The target is a DUF6555 family protein from Pseudomonas sp. HR96.

Target sequence: MSKKLYIISYHLHGQPKQFPIHTDQPLTESEAWHWAACDVGVARIPKSTRDKFEKMTKQTAGRFGITDVGYQVR

Starting nanobody, numbered sequentially rather than by an antibody scheme: QVQLVESGGGLVQPRGSLRLSCAASGFTSSISPMSWYRQAPGKEREMVSTIFLRGGATNYSDSVKGRFTISRDNAKNTVYLHMNSLKPEDTAVYYCNAPTYEGSPWGQGTQVTVSS

All structures and outcomes here are computed predictions, and none comes from an experiment.

Trial 1 makes the substitution N59->Q in the binder's CDR2, where the asparagine rests on target I45 and hydrogen-bonds to the backbone of I45 and P46. With this substitution, engagement with the target will likely be preserved. Glutamine keeps those contacts and also reaches target K47, so either amide appears to serve. The starting design remains the template, the best design so far, on which the next trial builds.

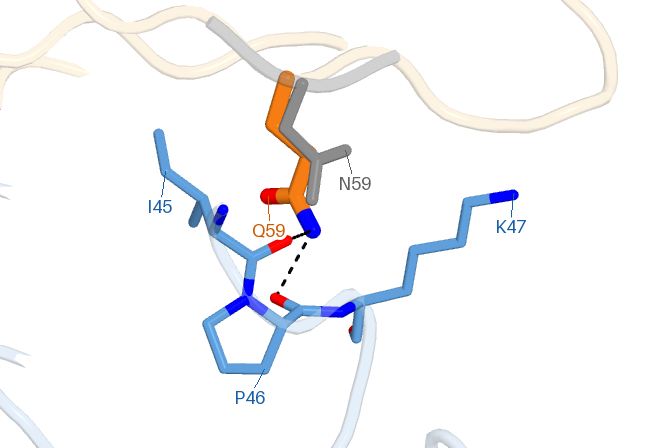
N59->Q, with the old side chain in gray, the new one in orange, and target I45, P46 and K47 in blue. Throughout, dashed lines are the polar contacts of just the one model drawn; the text follows the consensus of the predictions, so the two can differ.

Trial 2 introduces P99->H in CDR3, where the proline lies against target P20, I21 and H22. Placed in the template, this substitution seems favorable to predicted binding. Histidine keeps the same neighbors and adds a hydrogen bond to the backbone of target H22. Binder T100 also gains a backbone hydrogen bond to H22, while binder S104 loses its bond there. The new bonds plausibly anchor the loop better, and H99 is carried forward.

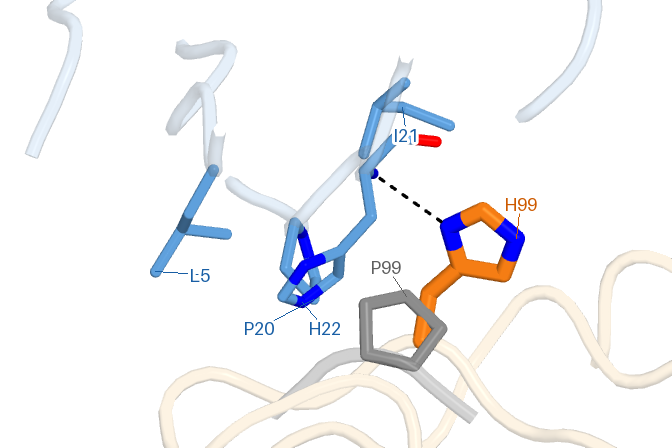
P99->H beside target L5, P20, I21 and H22.

Trial 3 tests F52->W in CDR2. The phenylalanine sits among target F19, I21, W35, C38, D39 and I45, a mostly hydrophobic patch. The variant is predicted to be strongly affinity-lowering. No reliable bound structure emerges, so there are no new contacts to inspect, but the larger indole may not fit the space. The template keeps F52.

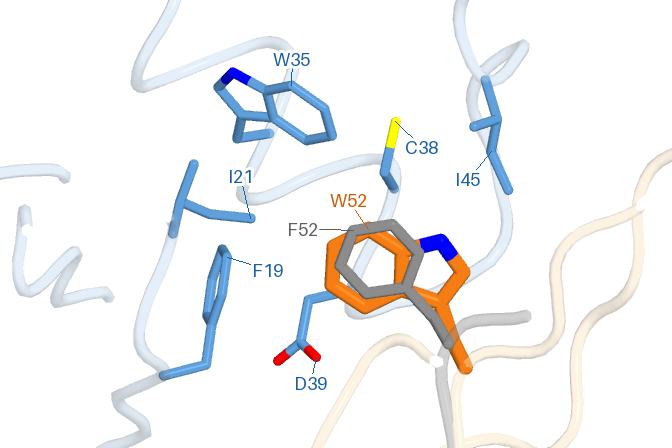
F52->W among target F19, I21, W35, C38, D39 and I45.

Trial 4 pairs F52->R, at that same patch, with S104->F in CDR3, where the serine touches target H22. If the binder takes on both, its engagement will likely be severely impaired. The complex cannot be modelled with confidence. Burying a charge among hydrophobic residues is a plausible cost, although the two effects cannot be separated. Neither substitution is kept.

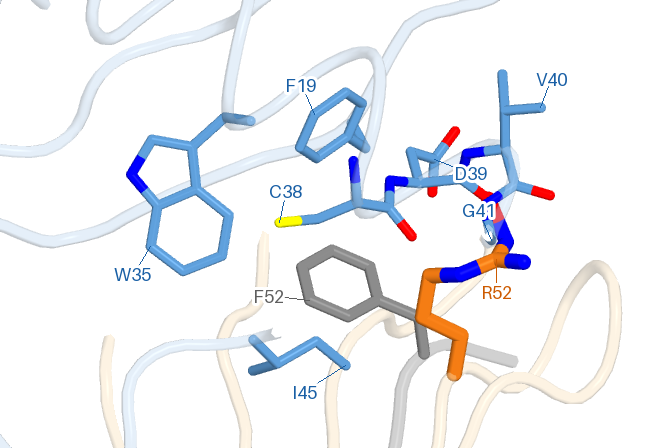
F52->R with target F19, W35, C38, D39 and I45.

Trial 5 combines M34->I in CDR1 with Y101->V in CDR3. The methionine has no lasting target contact, while the tyrosine lies against target I7, Q18, F19 and P20 and hydrogen-bonds to Q18. The pair appears favorable to computed binding and enters the template. The isoleucine likewise makes no steady contact, and the valine touches only target I7. These contacts do not explain the gain, though they suggest that the tyrosine's hydrogen bonds are dispensable.

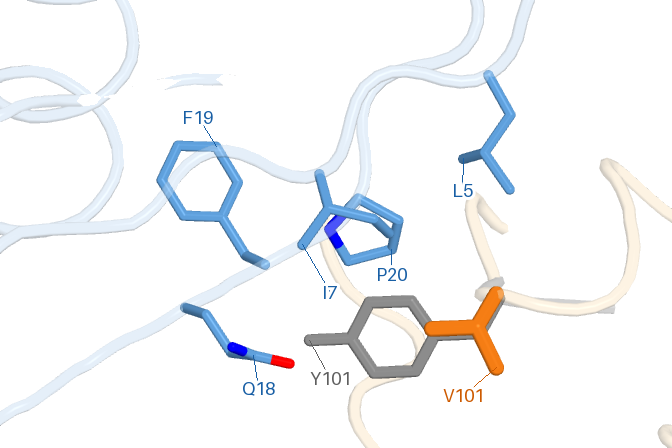
Y101->V near target L5, I7, Q18, F19 and P20.

Trial 6 makes T50->F in CDR2, replacing a small residue that leans on target I45. The prediction classes this variant as sharply affinity-lowering, and it is dropped. Its placement on the target is uncertain. One reading is that a phenyl ring crowds target I45, which binder F52 and N59 also contact.

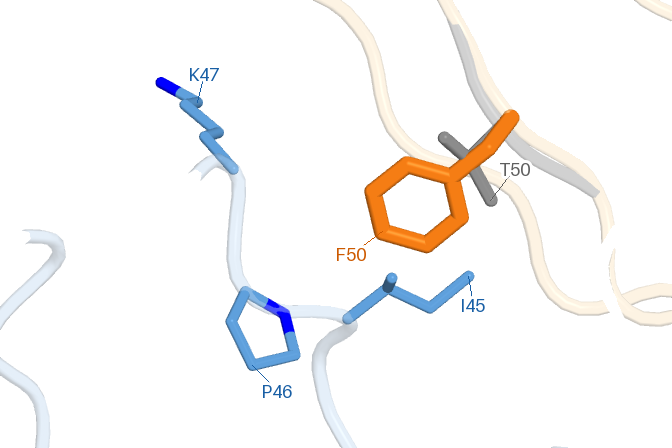
T50->F, laid onto the template's pose, with target I45, P46 and K47.

Trial 7 changes CDR3 with H99->D and V101->L. The histidine contacts target P20, I21 and H22, and the valine touches target I7. With both substitutions, engagement is expected to be greatly weakened. Aspartate still bonds to the backbone of target H22 but leaves I21, while leucine keeps I7 and gains a backbone hydrogen bond to target R74. Binder T100 and G103 lose their bonds to target H22, and binder R54 its bond to target Q18, suggesting a less well seated loop. The template stands.

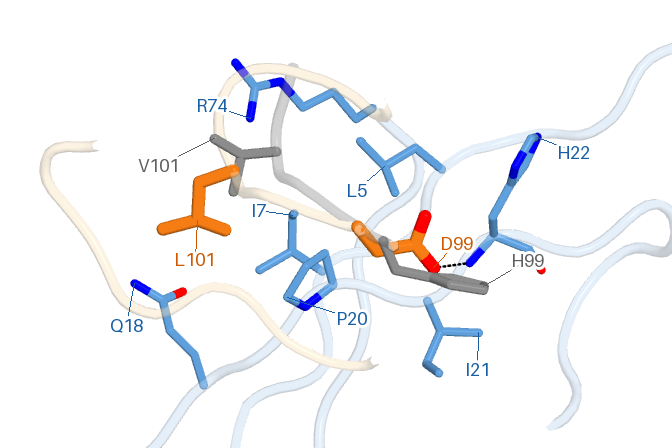
H99->D and V101->L with target I7, Q18, P20, I21, H22 and R74.

Trial 8 joins S32->G in CDR1 to R54->M in CDR2. The serine only grazes target F19, P20 and D39. The arginine forms a salt bridge with target D39 and hydrogen-bonds to Y10 and the Q18 backbone, though it lies near the target's positive K17. In the model, the pair seems highly unfavorable to binding and is set aside. Glycine remains marginal, and methionine touches target K17 and D39 without any of the polar bonds. Losing them probably outweighs any relief from charge repulsion, though the glycine may contribute.

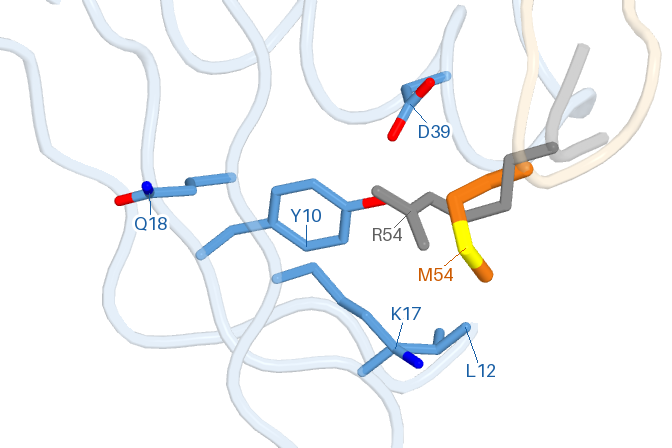
R54->M beside target Y10, K17, Q18 and D39.

Trial 9 applies N59->F and S104->N, at binder positions that respectively bond to the backbone of target I45 and P46 and touch target H22. The variant is computed to be strongly affinity-lowering. Phenylalanine meets target C38, G41 and I45, and the new asparagine keeps H22 and bonds to target K3. The added contacts apparently cannot replace the hydrogen bonds lost at position 59. Both substitutions are discarded.

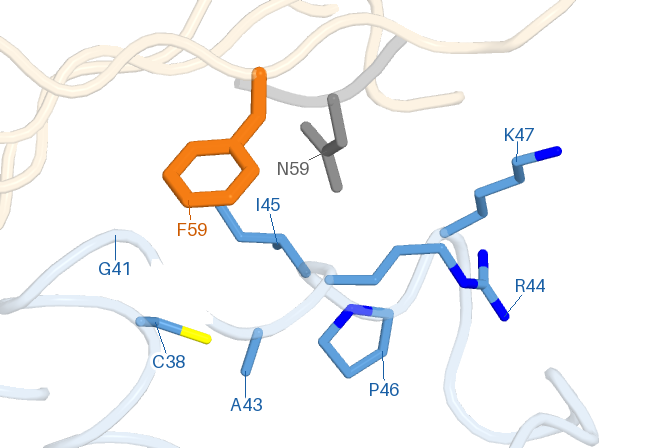
N59->F with target C38, G41, I45 and P46.

Trial 10 brings together S30->D in CDR1 and G55->F in CDR2. The serine brushes target Q18, F19 and P20, and the glycine shares a backbone-to-backbone hydrogen bond with target D39. If the binder adopts both, its engagement will likely suffer greatly. Aspartate stays peripheral, while phenylalanine reaches target L12 and V40 but gives up the backbone bond. Binder R54 also loses its bond to target Y10. The loop may need glycine's conformational freedom, though the pairing leaves this unproven. The template is unchanged.

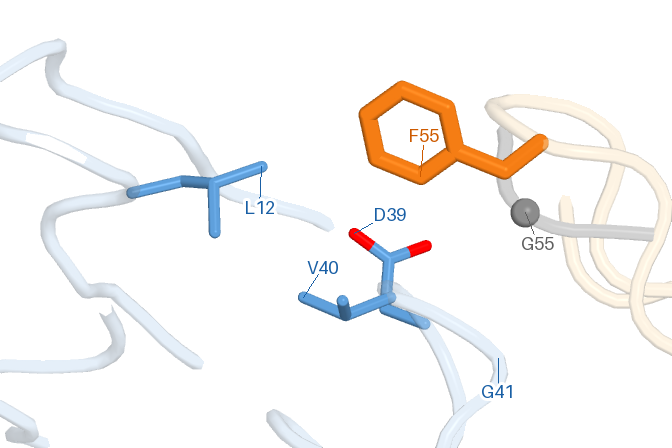
G55->F near target L12, D39, V40 and G41.

Trial 11 tests F52->N alone, replacing the ring that contacts target F19, W35, C38, D39 and I45. In the template, this appears very unfavorable to predicted binding, so F52 stays. No trustworthy pose is found. A small polar amide presumably cannot fill the hydrophobic site, and since tryptophan also fares poorly, both size and chemistry seem to matter.

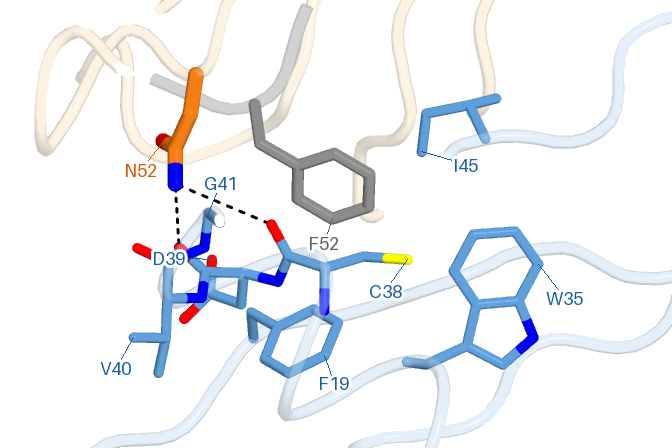
F52->N among target F19, W35, C38, D39 and I45.

Trial 12 makes N59->I, exchanging the amide that bonds to the backbone of target I45 and P46 for a branched hydrocarbon. This variant is predicted to be markedly affinity-lowering and is not kept. The binder shifts, the isoleucine meets target W35, and binder T50, F52 and A57 all lose touch with target I45. Given that glutamine is tolerated, hydrogen bonding from position 59 probably holds CDR2 in place.

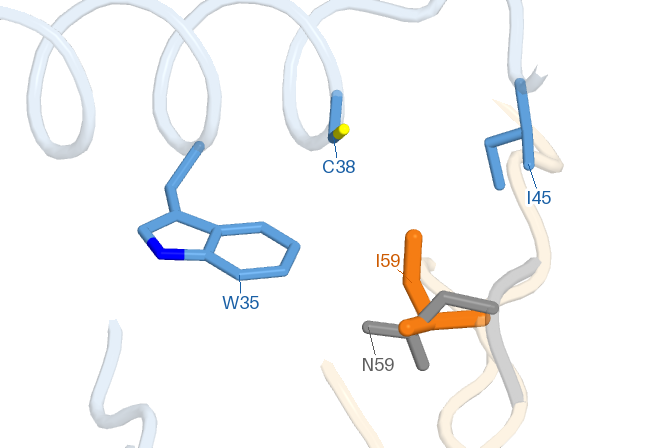
N59->I, with the template laid onto the variant's pose, beside target W35, C38 and I45.

Trial 13 combines S32->N with F52->P. The serine skims target F19, P20 and D39, while the phenylalanine occupies the hydrophobic patch. With this pair, engagement will likely be badly impaired. The modelling yields no dependable complex. Proline removes the aromatic ring and constrains the backbone, which could account for the loss, but the asparagine's share is unknown. Neither is retained.

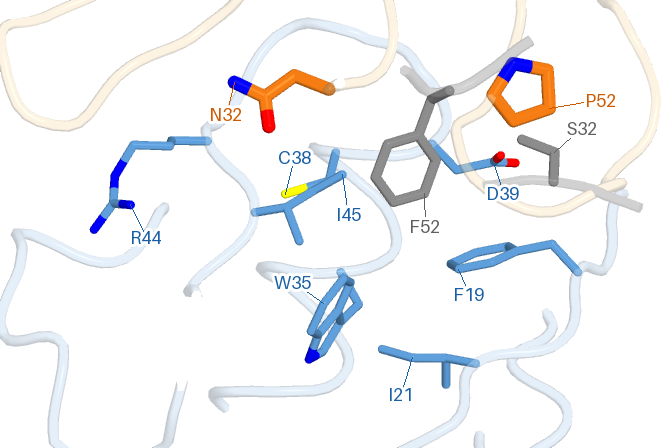
F52->P and S32->N with target F19, I21, W35, C38, D39 and I45.

Trial 14 introduces S30->Q, at the fringe near target Q18, F19 and P20, and A57->S in CDR2, where alanine rests on target G41 and I45. Together they seem strongly unfavorable to modelled binding and are left behind. Glutamine makes only glancing contact. The new serine keeps alanine's neighbors and adds a hydrogen bond to the backbone of target C38, while binder H99 loses target I21. Such small differences do not explain so large a drop.

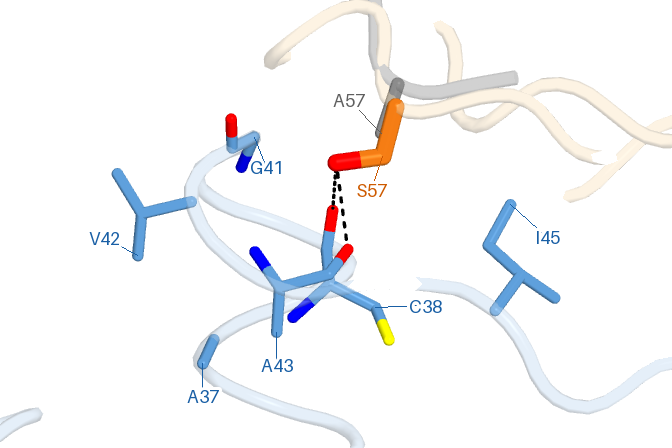
A57->S near target C38, G41 and I45.

Trial 15 places H99->V and S104->L in CDR3. Both old residues touch target H22, and the histidine also bonds to its backbone and contacts P20 and I21. The calculation marks the variant as heavily affinity-lowering, and the template holds. Both new side chains keep the packing, but valine lacks the hydrogen bond. Binder R54 and N59 also lose bonds to the backbone of target Q18 and I45, respectively, so the disturbance may spread to CDR2.

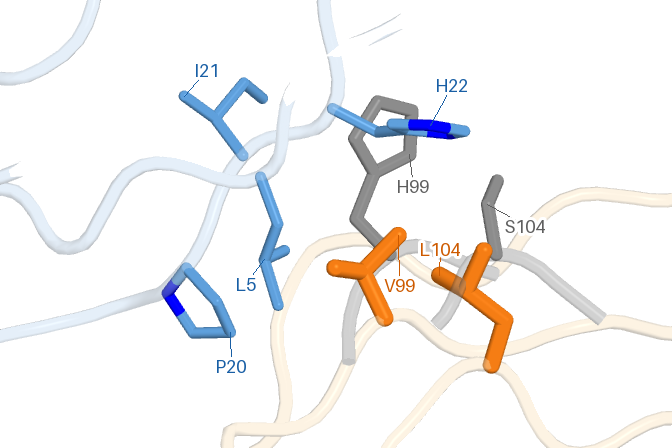
H99->V and S104->L beside target L5, P20, I21 and H22.

Trial 16 pairs P33->F in CDR1 with V101->F in CDR3. The proline touches target I21, and the valine target I7. If the binder takes on both, its engagement will likely be enhanced. Binder F33 keeps the I21 contact, and F101 spreads over target I7, Q18, F19 and P20. Binder S32 now settles against target F19 and P20 and bonds to the P20 backbone, although H99 lets go of P20 and I21. Broader coverage of this target strand may explain the gain, which cannot be assigned to either substitution alone. Both are kept.

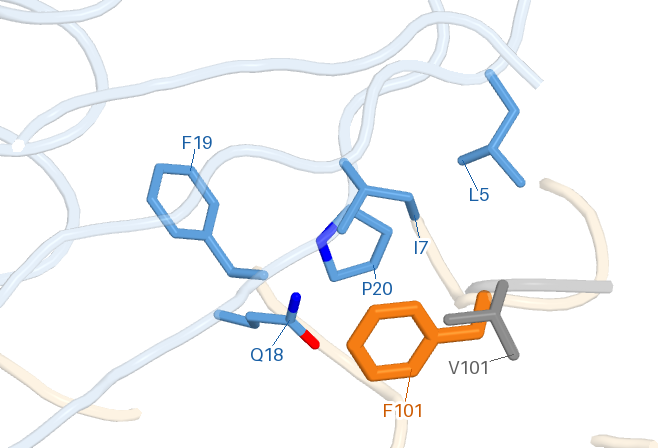
V101->F with target L5, I7, Q18, F19 and P20.

This variant is the best design overall, and its predicted binding is far better than that of the start, with a confidently modelled interface. It differs from the starting nanobody by P33->F, M34->I, P99->H and Y101->F.

Final sequence: QVQLVESGGGLVQPRGSLRLSCAASGFTSSISFISWYRQAPGKEREMVSTIFLRGGATNYSDSVKGRFTISRDNAKNTVYLHMNSLKPEDTAVYYCNAHTFEGSPWGQGTQVTVSS

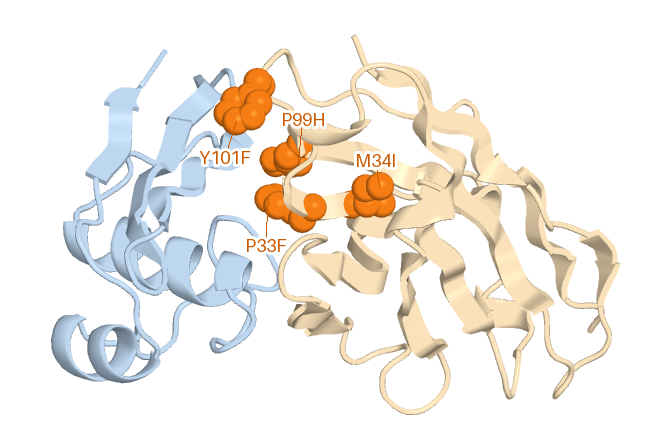
The whole final complex, with the target in pale blue, the binder in pale orange and the side chains that differ from the start as orange spheres.

Against this target, the predictions favor a binder that keeps its CDR2 intact. Position 52 suits phenylalanine, fitted against target F19, W35, C38 and I45. Position 54 appears to need arginine for target D39 and Y10, with glycine at 55 supplying a backbone bond. Position 59 calls for an amide, asparagine or glutamine, to engage the backbone of target I45 and P46. The small binder residues T50 and A57 complete the packing around I45.

The predicted gains come from CDR1 and CDR3, along the target strand from Q18 to H22. Histidine at 99, bonded to the target backbone, is the only improvement shown in isolation. Phenylalanines at 33 and 101 are favored as a pair, and I34 comes along without a demonstrated role of its own.

The predictions argue against replacing binder F52, adding bulk at 50 or making 59 hydrophobic. Less directly, since the evidence comes from paired substitutions, they also argue against disturbing R54, G55, A57 or H99. Extra contacts rarely seem to pay when they cost the hydrogen bonds that hold the binder to target H22, D39, I45 and P46.